# A nanobody interface with nitrogen regulatory protein P-II

The target is nitrogen regulatory protein P-II from Chloroflexota.

Target sequence: MKLIIAIVKDEDNDAVSTGLTELGFRVTFIASTGGFLRSGRSTLLIGVEDDQVETALLVIRENCIKAPQEKEKRATIFVLKVDQFTQL

Starting nanobody (VHH), numbered sequentially along the chain: EVQLVESGGGVVQPGGSLRLSCAASGFTSGIGMVYWYRQAAGIERELIASISDGGNTKYVDSVKGRFTISRDNSENTMYLQMNSLRAEDTGLYYCATFYRKGANFALVWGQGTLVTVSS

Computed backbone of the complex, before any changes:
Amino acid sequence: MKLIIAIVKDEDNDAVSTGLTELGFRVTFIASTGGFLRSGRSTLLIGVEDDQVETALLVIRENCIKAPQEKEKRATIFVLKVDQFTQL
Amino acid sequence: EVQLVESGGGVVQPGGSLRLSCAASGFTSGIGMVYWYRQAAGIERELIASISDGGNTKYVDSVKGRFTISRDNSENTMYLQMNSLRAEDTGLYYCATFYRKGANFALVWGQGTLVTVSS
């Protein structure tokens, strides 16, 4: 199991979240309070099975709008190994 | 088996309008998010608009206010209404959607329809 942490532009949040949830992924939104990375960004947590990581990354990529003039990155993504997952 | 076919492209003058269609076939469980991409010569395809199954839309700034994406789920057909066309809108226009392949999803693309804006 992997955890994807995706940091996307606020304007891309709805499209990324909807694109993932329509395919059956669970997405948790974390509001940035200006102290995490940059203002104007949304942080999403996506728990995925190992064989679905590539699909989730493709969905995120296709729903993020390319920056027009700047060399600014469209999104920042971490993929973490999950040693233990529990729900109560 | 699944197909997307774009149509409605053509040659128009600046300020003109075109309506593109994307006809979907072979999709047994419906279609989720639909994307419209544009590819100008020598440039990678770029996303210009998307619409969710529920009708929520998103546009890049360069087409906002001029283009309208819509869908008719009863006919599995998606549309892109393009108004106030400019020379920079010239390119191949593709629709795309995710389709389930085994345990994963892949993007399915149409062959594209050419839009040329010239005086």

All structures and binding outcomes described here come from computation, and none has been measured.

## The edge of CDR2 and the CDR3 loop

Trial 1 makes the edit Y59N in the binder's CDR2, and it is predicted to be neutral. Y59 only grazes target I65, and the smaller asparagine has no lasting contact with the target. The aromatic ring appears to contribute little to recognition. The starting design remains the current lead.

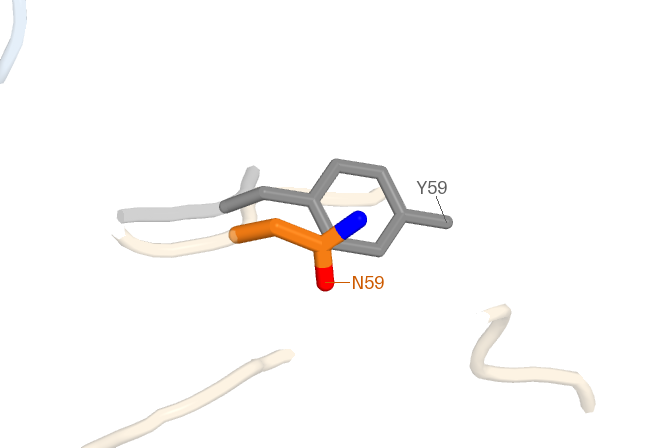
Y59N, with the old side chain in gray and the new one in orange; target residues, blue in the close-ups, are too distant to be drawn here. Throughout, dashed lines are the polar contacts of just the one model drawn; only those that persist from model to model count as bonds in the text.

In trial 2, the CDR3 edit F105L is predicted to be strongly deleterious. F105 rests against L23 and T55, both on target helices, whereas with leucine the model cannot place the binder reliably. Leucine is still hydrophobic, so the likely requirement is the size or flat face of an aromatic ring. The current lead keeps F105.

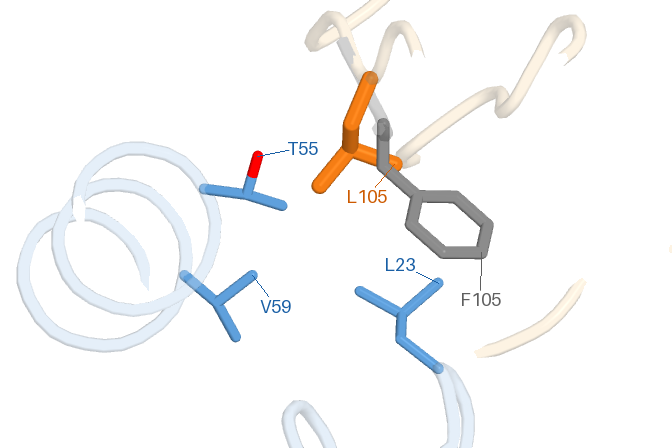
F105L, shown with target L23, T55 and V59.

A103R, also in CDR3, is computed to be favorable in trial 3. Alanine engages the target only through a hydrogen bond from its backbone to Q52. Arginine preserves that bond and adds a salt bridge to target D51, while the neighboring binder residue N104 settles against Q52. The gain plausibly comes from giving the acidic D51 a polar partner that a methyl group cannot supply. A103R is carried forward.

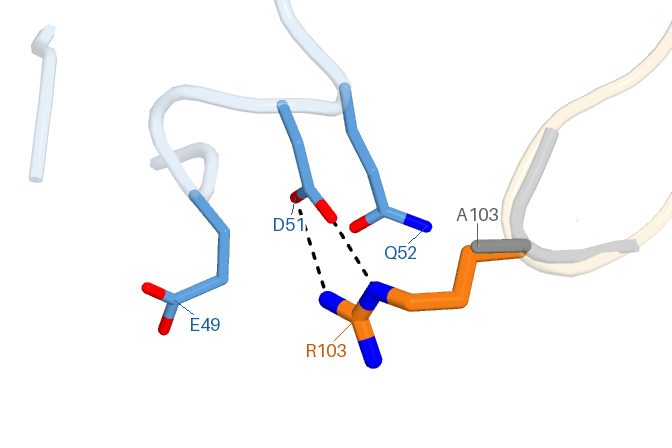
A103R beside target E49, D51 and Q52.

## Around target E22 and L23

Trial 4 introduces D53R in CDR2, and the result is superior by the score. Both residues form a hydrogen bond from their backbone to target E22, so the direct contacts do not explain the difference. Electrostatics may do so: the edit replaces a negative charge near a glutamate with a positive one, which can help even without a salt bridge. The current lead now carries D53R and A103R.

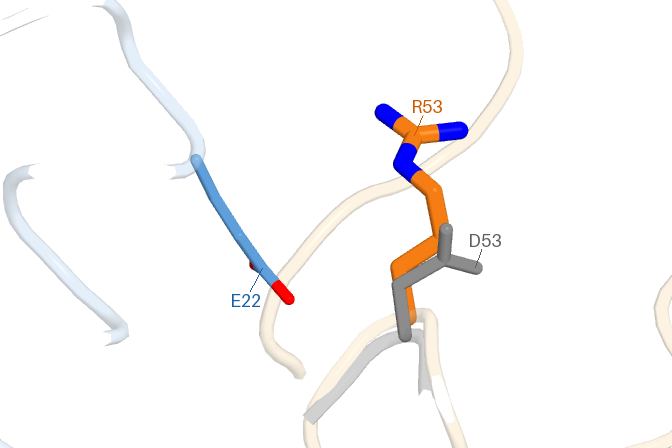
D53R next to target E22.

The CDR3 edit F105Y, in trial 5, is predicted to be neutral. Tyrosine lies against target L23 and T55 as phenylalanine does, and its backbone makes a hydrogen bond to T55 that brings no evident advantage. Set beside the leucine result, this suggests that the ring matters and the added hydroxyl is merely tolerated. The edit is not kept.

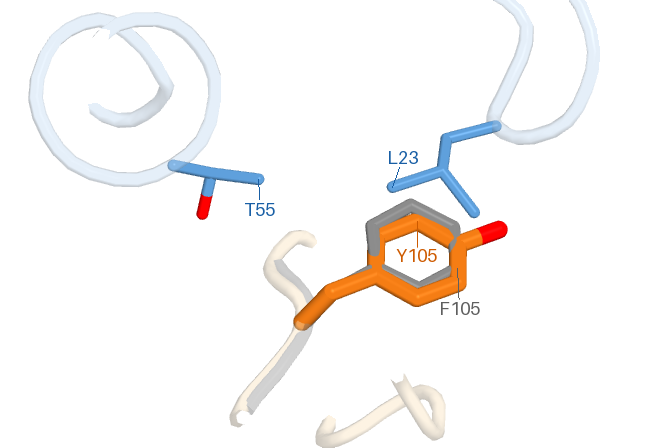
F105Y with target L23 and T55.

With M33I in CDR1, the design in trial 6 is less likely to bind, by the model. In the current lead, M33 leans on target T18 and its backbone forms a hydrogen bond to E22. Isoleucine retains the bond but loses the packing, perhaps because its shorter, branched side chain lacks the reach of methionine. Binder K58 also ends up near target R74, a pairing of like charges that may add to the cost. M33 stays.

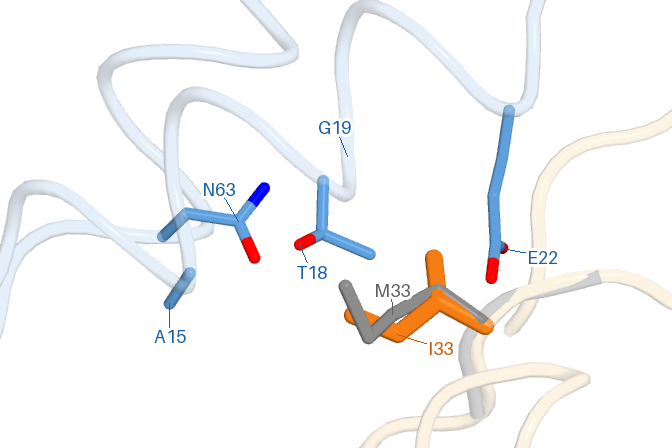
M33I among target A15, T18, G19, E22 and N63.

## CDR3 along the target's helices

Trial 7 tests R103Y, which is computed to be unfavorable. The salt bridge to target D51 and the backbone hydrogen bond to Q52 both disappear, leaving tyrosine only brushing those two residues. Binder N104 also loses its packing against Q52. Although tyrosine can donate a hydrogen bond, its bulky ring seems unable to present the hydroxyl usefully here. The current lead retains R103.

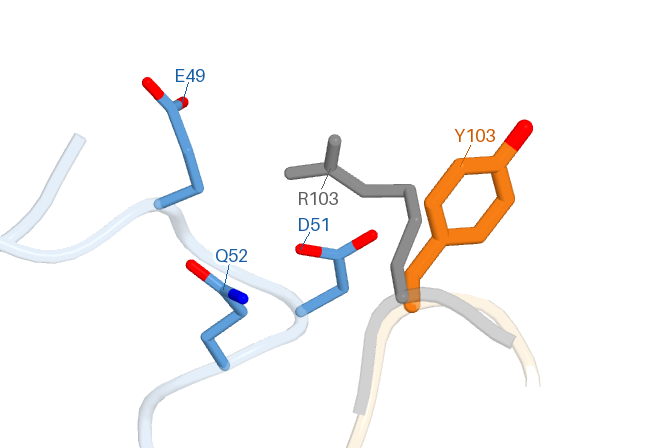
R103Y near target E49, D51 and Q52.

In trial 8, the CDR3 edit R100Y is far inferior by the score. R100 makes only glancing contact with target L23, yet the tyrosine variant yields no dependable bound arrangement. So faint a contact does not account for so large a loss. Arginine might support the shape of the loop or complement the acidic target surface from a distance. The edit is dropped.

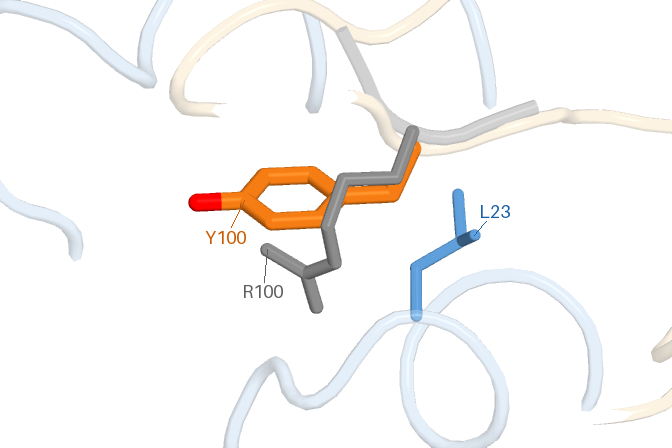
R100Y, shown with target L23.

R100M, in trial 9, is predicted to be deleterious, though less severely than the tyrosine edit. The marginal contact with target L23 gives way to no persistent contact at all. Methionine is long and flexible like arginine but uncharged, so one reading is that both replacements suffer from the lost charge and that a rigid ring adds a further penalty. The contacts cannot confirm this, and R100 stays.

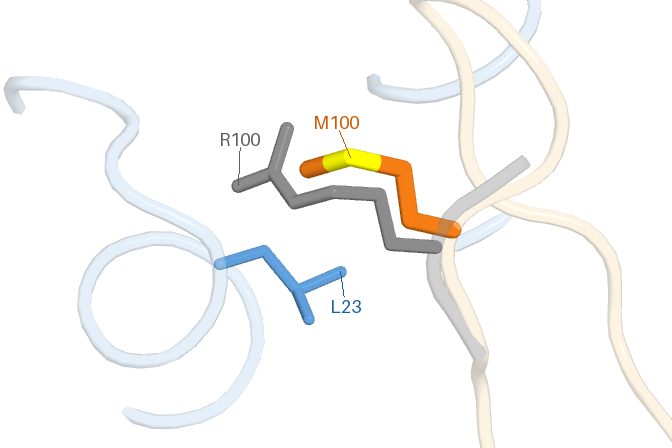
R100M, shown with target L23.

Trial 10 makes the edit R103H, and the design is about as likely to bind as the current lead, by the model. Histidine exchanges the salt bridge with target D51 for a hydrogen bond, keeps the backbone bond to Q52 and packs against that residue as well. Elsewhere, binder K58 gains contact with target A15. Across alanine, arginine, tyrosine and histidine, the apparent preference is for a polar link to D51 with the Q52 bond intact, and a full salt bridge seems optional. R103 is retained.

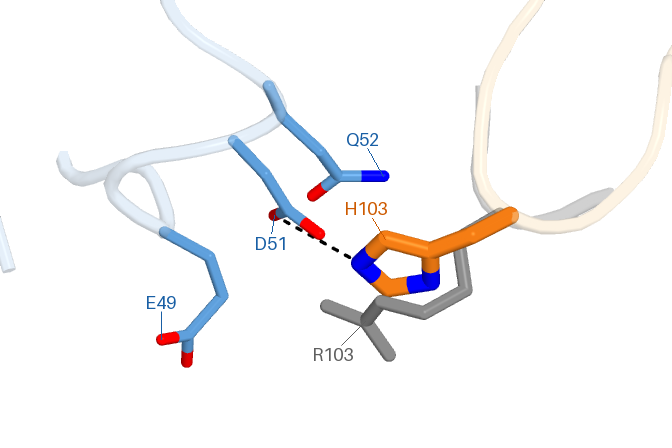
R103H alongside target E49, D51 and Q52.

F98L, near the start of CDR3, is computed to be unfavorable in trial 11. The phenylalanine ring spans target L23, L58, V59 and E62, a largely hydrophobic patch, of which leucine reaches only L58. Binder R103 picks up packing against D51, while N104 loses its packing against Q52. Poorer coverage of the patch is the simplest explanation, and the current lead keeps F98.

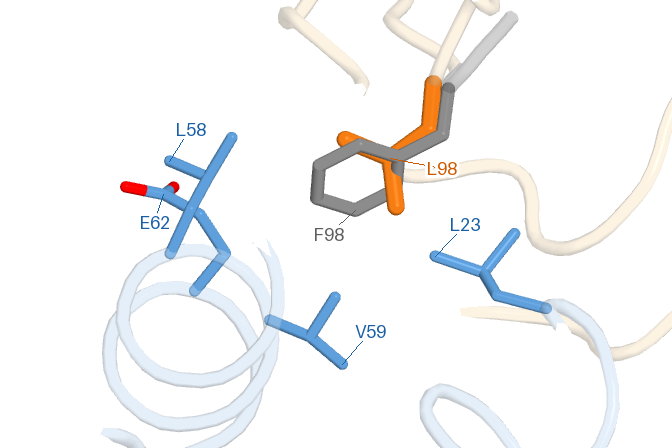
F98L facing target L23, L58, V59 and E62.

## CDR2 and the helix around target A15

In trial 12, the CDR2 edit S52Y is predicted to be neutral. Serine scarcely reaches target T18 and E22. Tyrosine lies across D14, A15 and T18, with hydrogen bonds to D14 and to the backbone of A15. These added contacts do not translate into a better outcome, possibly because stripping water from polar groups costs as much as the new bonds return. The edit is not adopted.

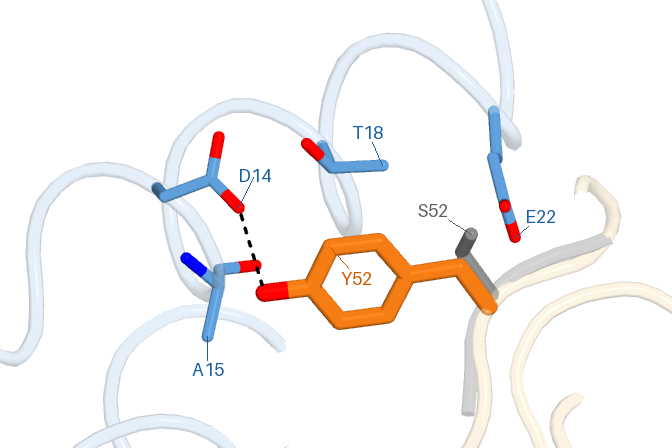
S52Y with target D14, A15, T18 and E22.

Trial 13 brings K58R, also in CDR2, which is predicted to be beneficial. Lysine already forms a salt bridge with target D12, donates a hydrogen bond to the backbone of E11 and packs against D12 and I65. Arginine keeps all of this, adding a hydrogen bond to the backbone of N63 and packing against A15. Its broad guanidinium group can donate hydrogen bonds in several directions, which probably lets it tie together two stretches of the target that are distant in sequence. K58R joins D53R and A103R in the current lead.

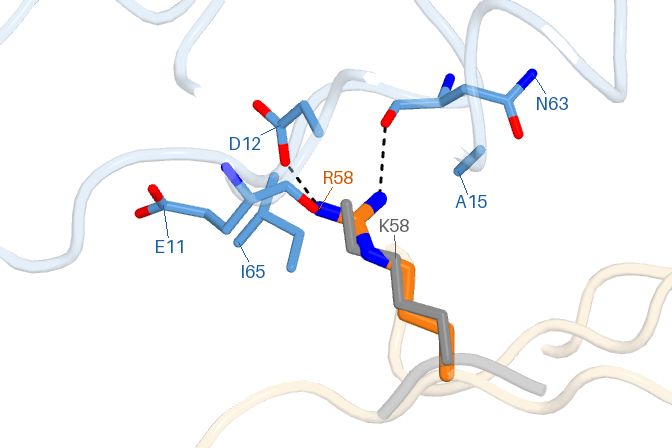
K58R among target E11, D12, A15, N63 and I65.

## The periphery and the target surface from T55 to I65

The CDR3 edit K101R is computed to make no real difference in trial 14. Neither lysine nor arginine holds a contact with the target. The same exchange that helps at position 58 presumably does nothing here because the guanidinium group has no target acceptors to engage. K101 remains.

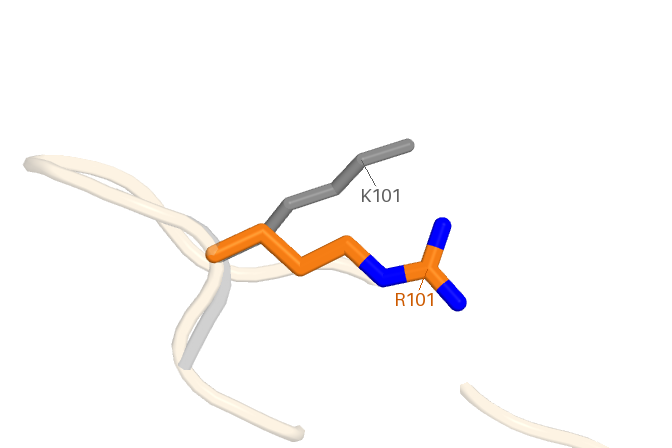
K101R, with no target residue near enough to be drawn.

Trial 15 places Y35N in CDR1, and the variant is level with the current lead by the score. Tyrosine rests on target E62 and N63 and forms a hydrogen bond to N63. Asparagine gives up the packing but still bonds to N63 and adds a bond to the backbone of E62, while binder L107 gains contact with target L58. The losses and gains appear to balance, and Y35 is kept.

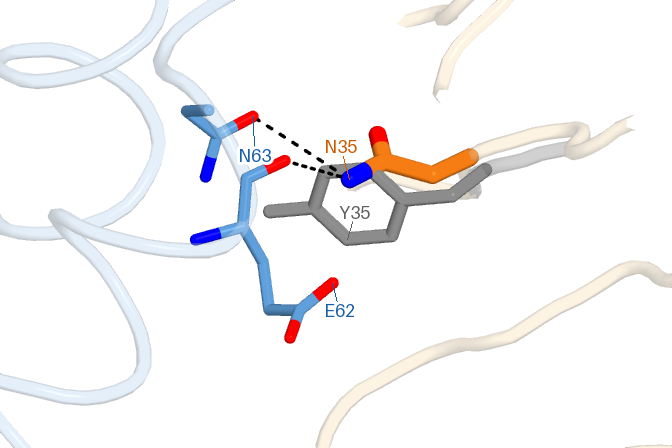
Y35N beside target E62 and N63.

K101I, in trial 16, is predicted to be neutral. Isoleucine, like the lysine it replaces, finds no stable partner on the target. This CDR3 position thus tolerates a loss of charge, in contrast to its neighbor R100, which argues that overall positive charge is not enough to explain the pattern in this loop. The current lead is unchanged.

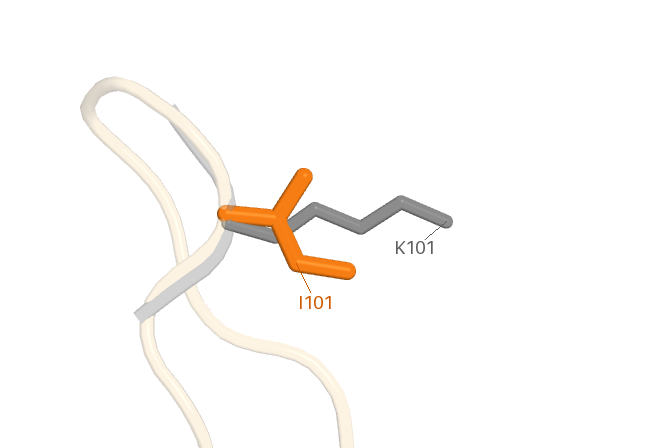
K101I, with no target residue within drawing distance.

In trial 17, the CDR2 edit Y59M leaves the design about equally likely to bind, by the model. The faint touch of tyrosine on target I65 is lost, and methionine makes no regular contact in its place. Aromatic, small polar and flexible nonpolar residues all fare alike here, as expected of a position at the margin of the interface. Y59 stays.

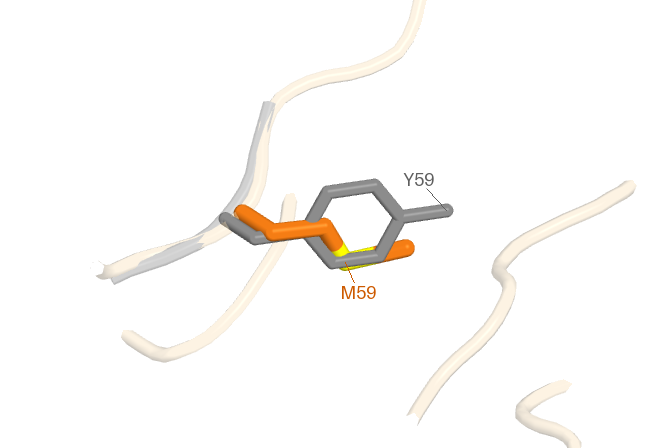
Y59M, with no target residue close enough to appear.

Trial 18 repeats F105Y, now in a design that carries K58R, and again the edit is predicted to be neutral. This time both phenylalanine and tyrosine pack against target L23 and T55 and bond to T55 through their backbone. Binder N104 loses its packing against Q52 at no apparent cost. The two rings seem interchangeable in either background, and F105 is retained.

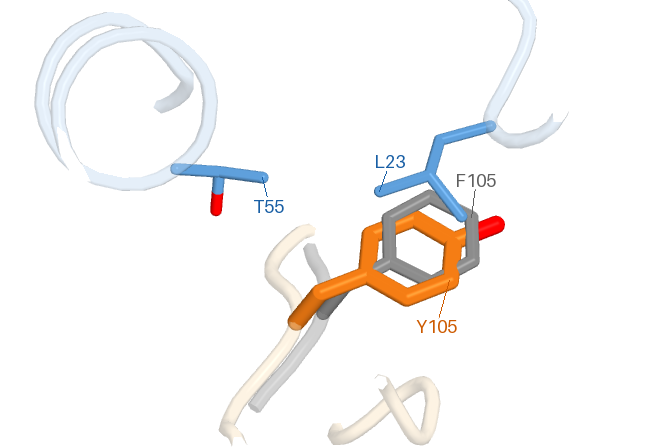
F105Y against target L23 and T55.

## The interface as a whole

The best design of the series carries D53R, K58R and A103R. It is far superior to the starting design by the score, and its interface is predicted with moderate confidence.

Final sequence: EVQLVESGGGVVQPGGSLRLSCAASGFTSGIGMVYWYRQAAGIERELIASISRGGNTRYVDSVKGRFTISRDNSENTMYLQMNSLRAEDTGLYYCATFYRKGRNFALVWGQGTLVTVSS

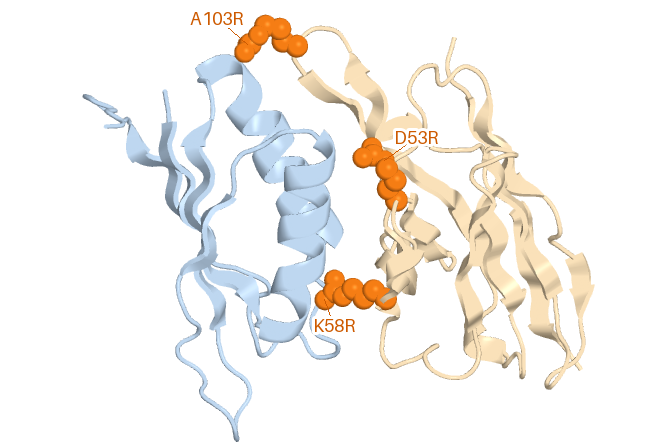
The whole final complex, with the target in pale blue, the binder in pale orange and the side chains that differ from the start as orange spheres.

The predictions favor a binder that covers the target's hydrophobic patch with aromatic rings. Binder F98 lies over L23, L58 and V59, and position 105, as phenylalanine or tyrosine, lies over L23 and T55. Leucine is a poor substitute at either site, especially 105. In CDR1, flexible methionine is preferred to branched isoleucine at position 33, while position 35 accepts tyrosine or asparagine, both of which bond to target N63.

Around this core, the predictions favor basic or hydrogen-bonding side chains opposite the target's acidic residues. That means arginine at binder position 58 for D12 and the nearby backbone, arginine in preference to aspartate at 53 near E22, and arginine or histidine at 103 for D51. The modelled interface also includes binder Y37 and L107 at target E62, binder E44 at K66, binder V60 at I65, and binder N104 at D51, Q52 and T55, although no trial tests these positions.

Binder positions 59 and 101 tolerate varied chemistry, and a tyrosine at 52 adds contacts without a predicted gain. The changes to avoid, by the model, are removing the ring at 98 or 105, putting isoleucine at 33, leaving target D51 without a polar partner at 103, and replacing R100 with an uncharged residue such as methionine or tyrosine, however slight its contact with the target appears.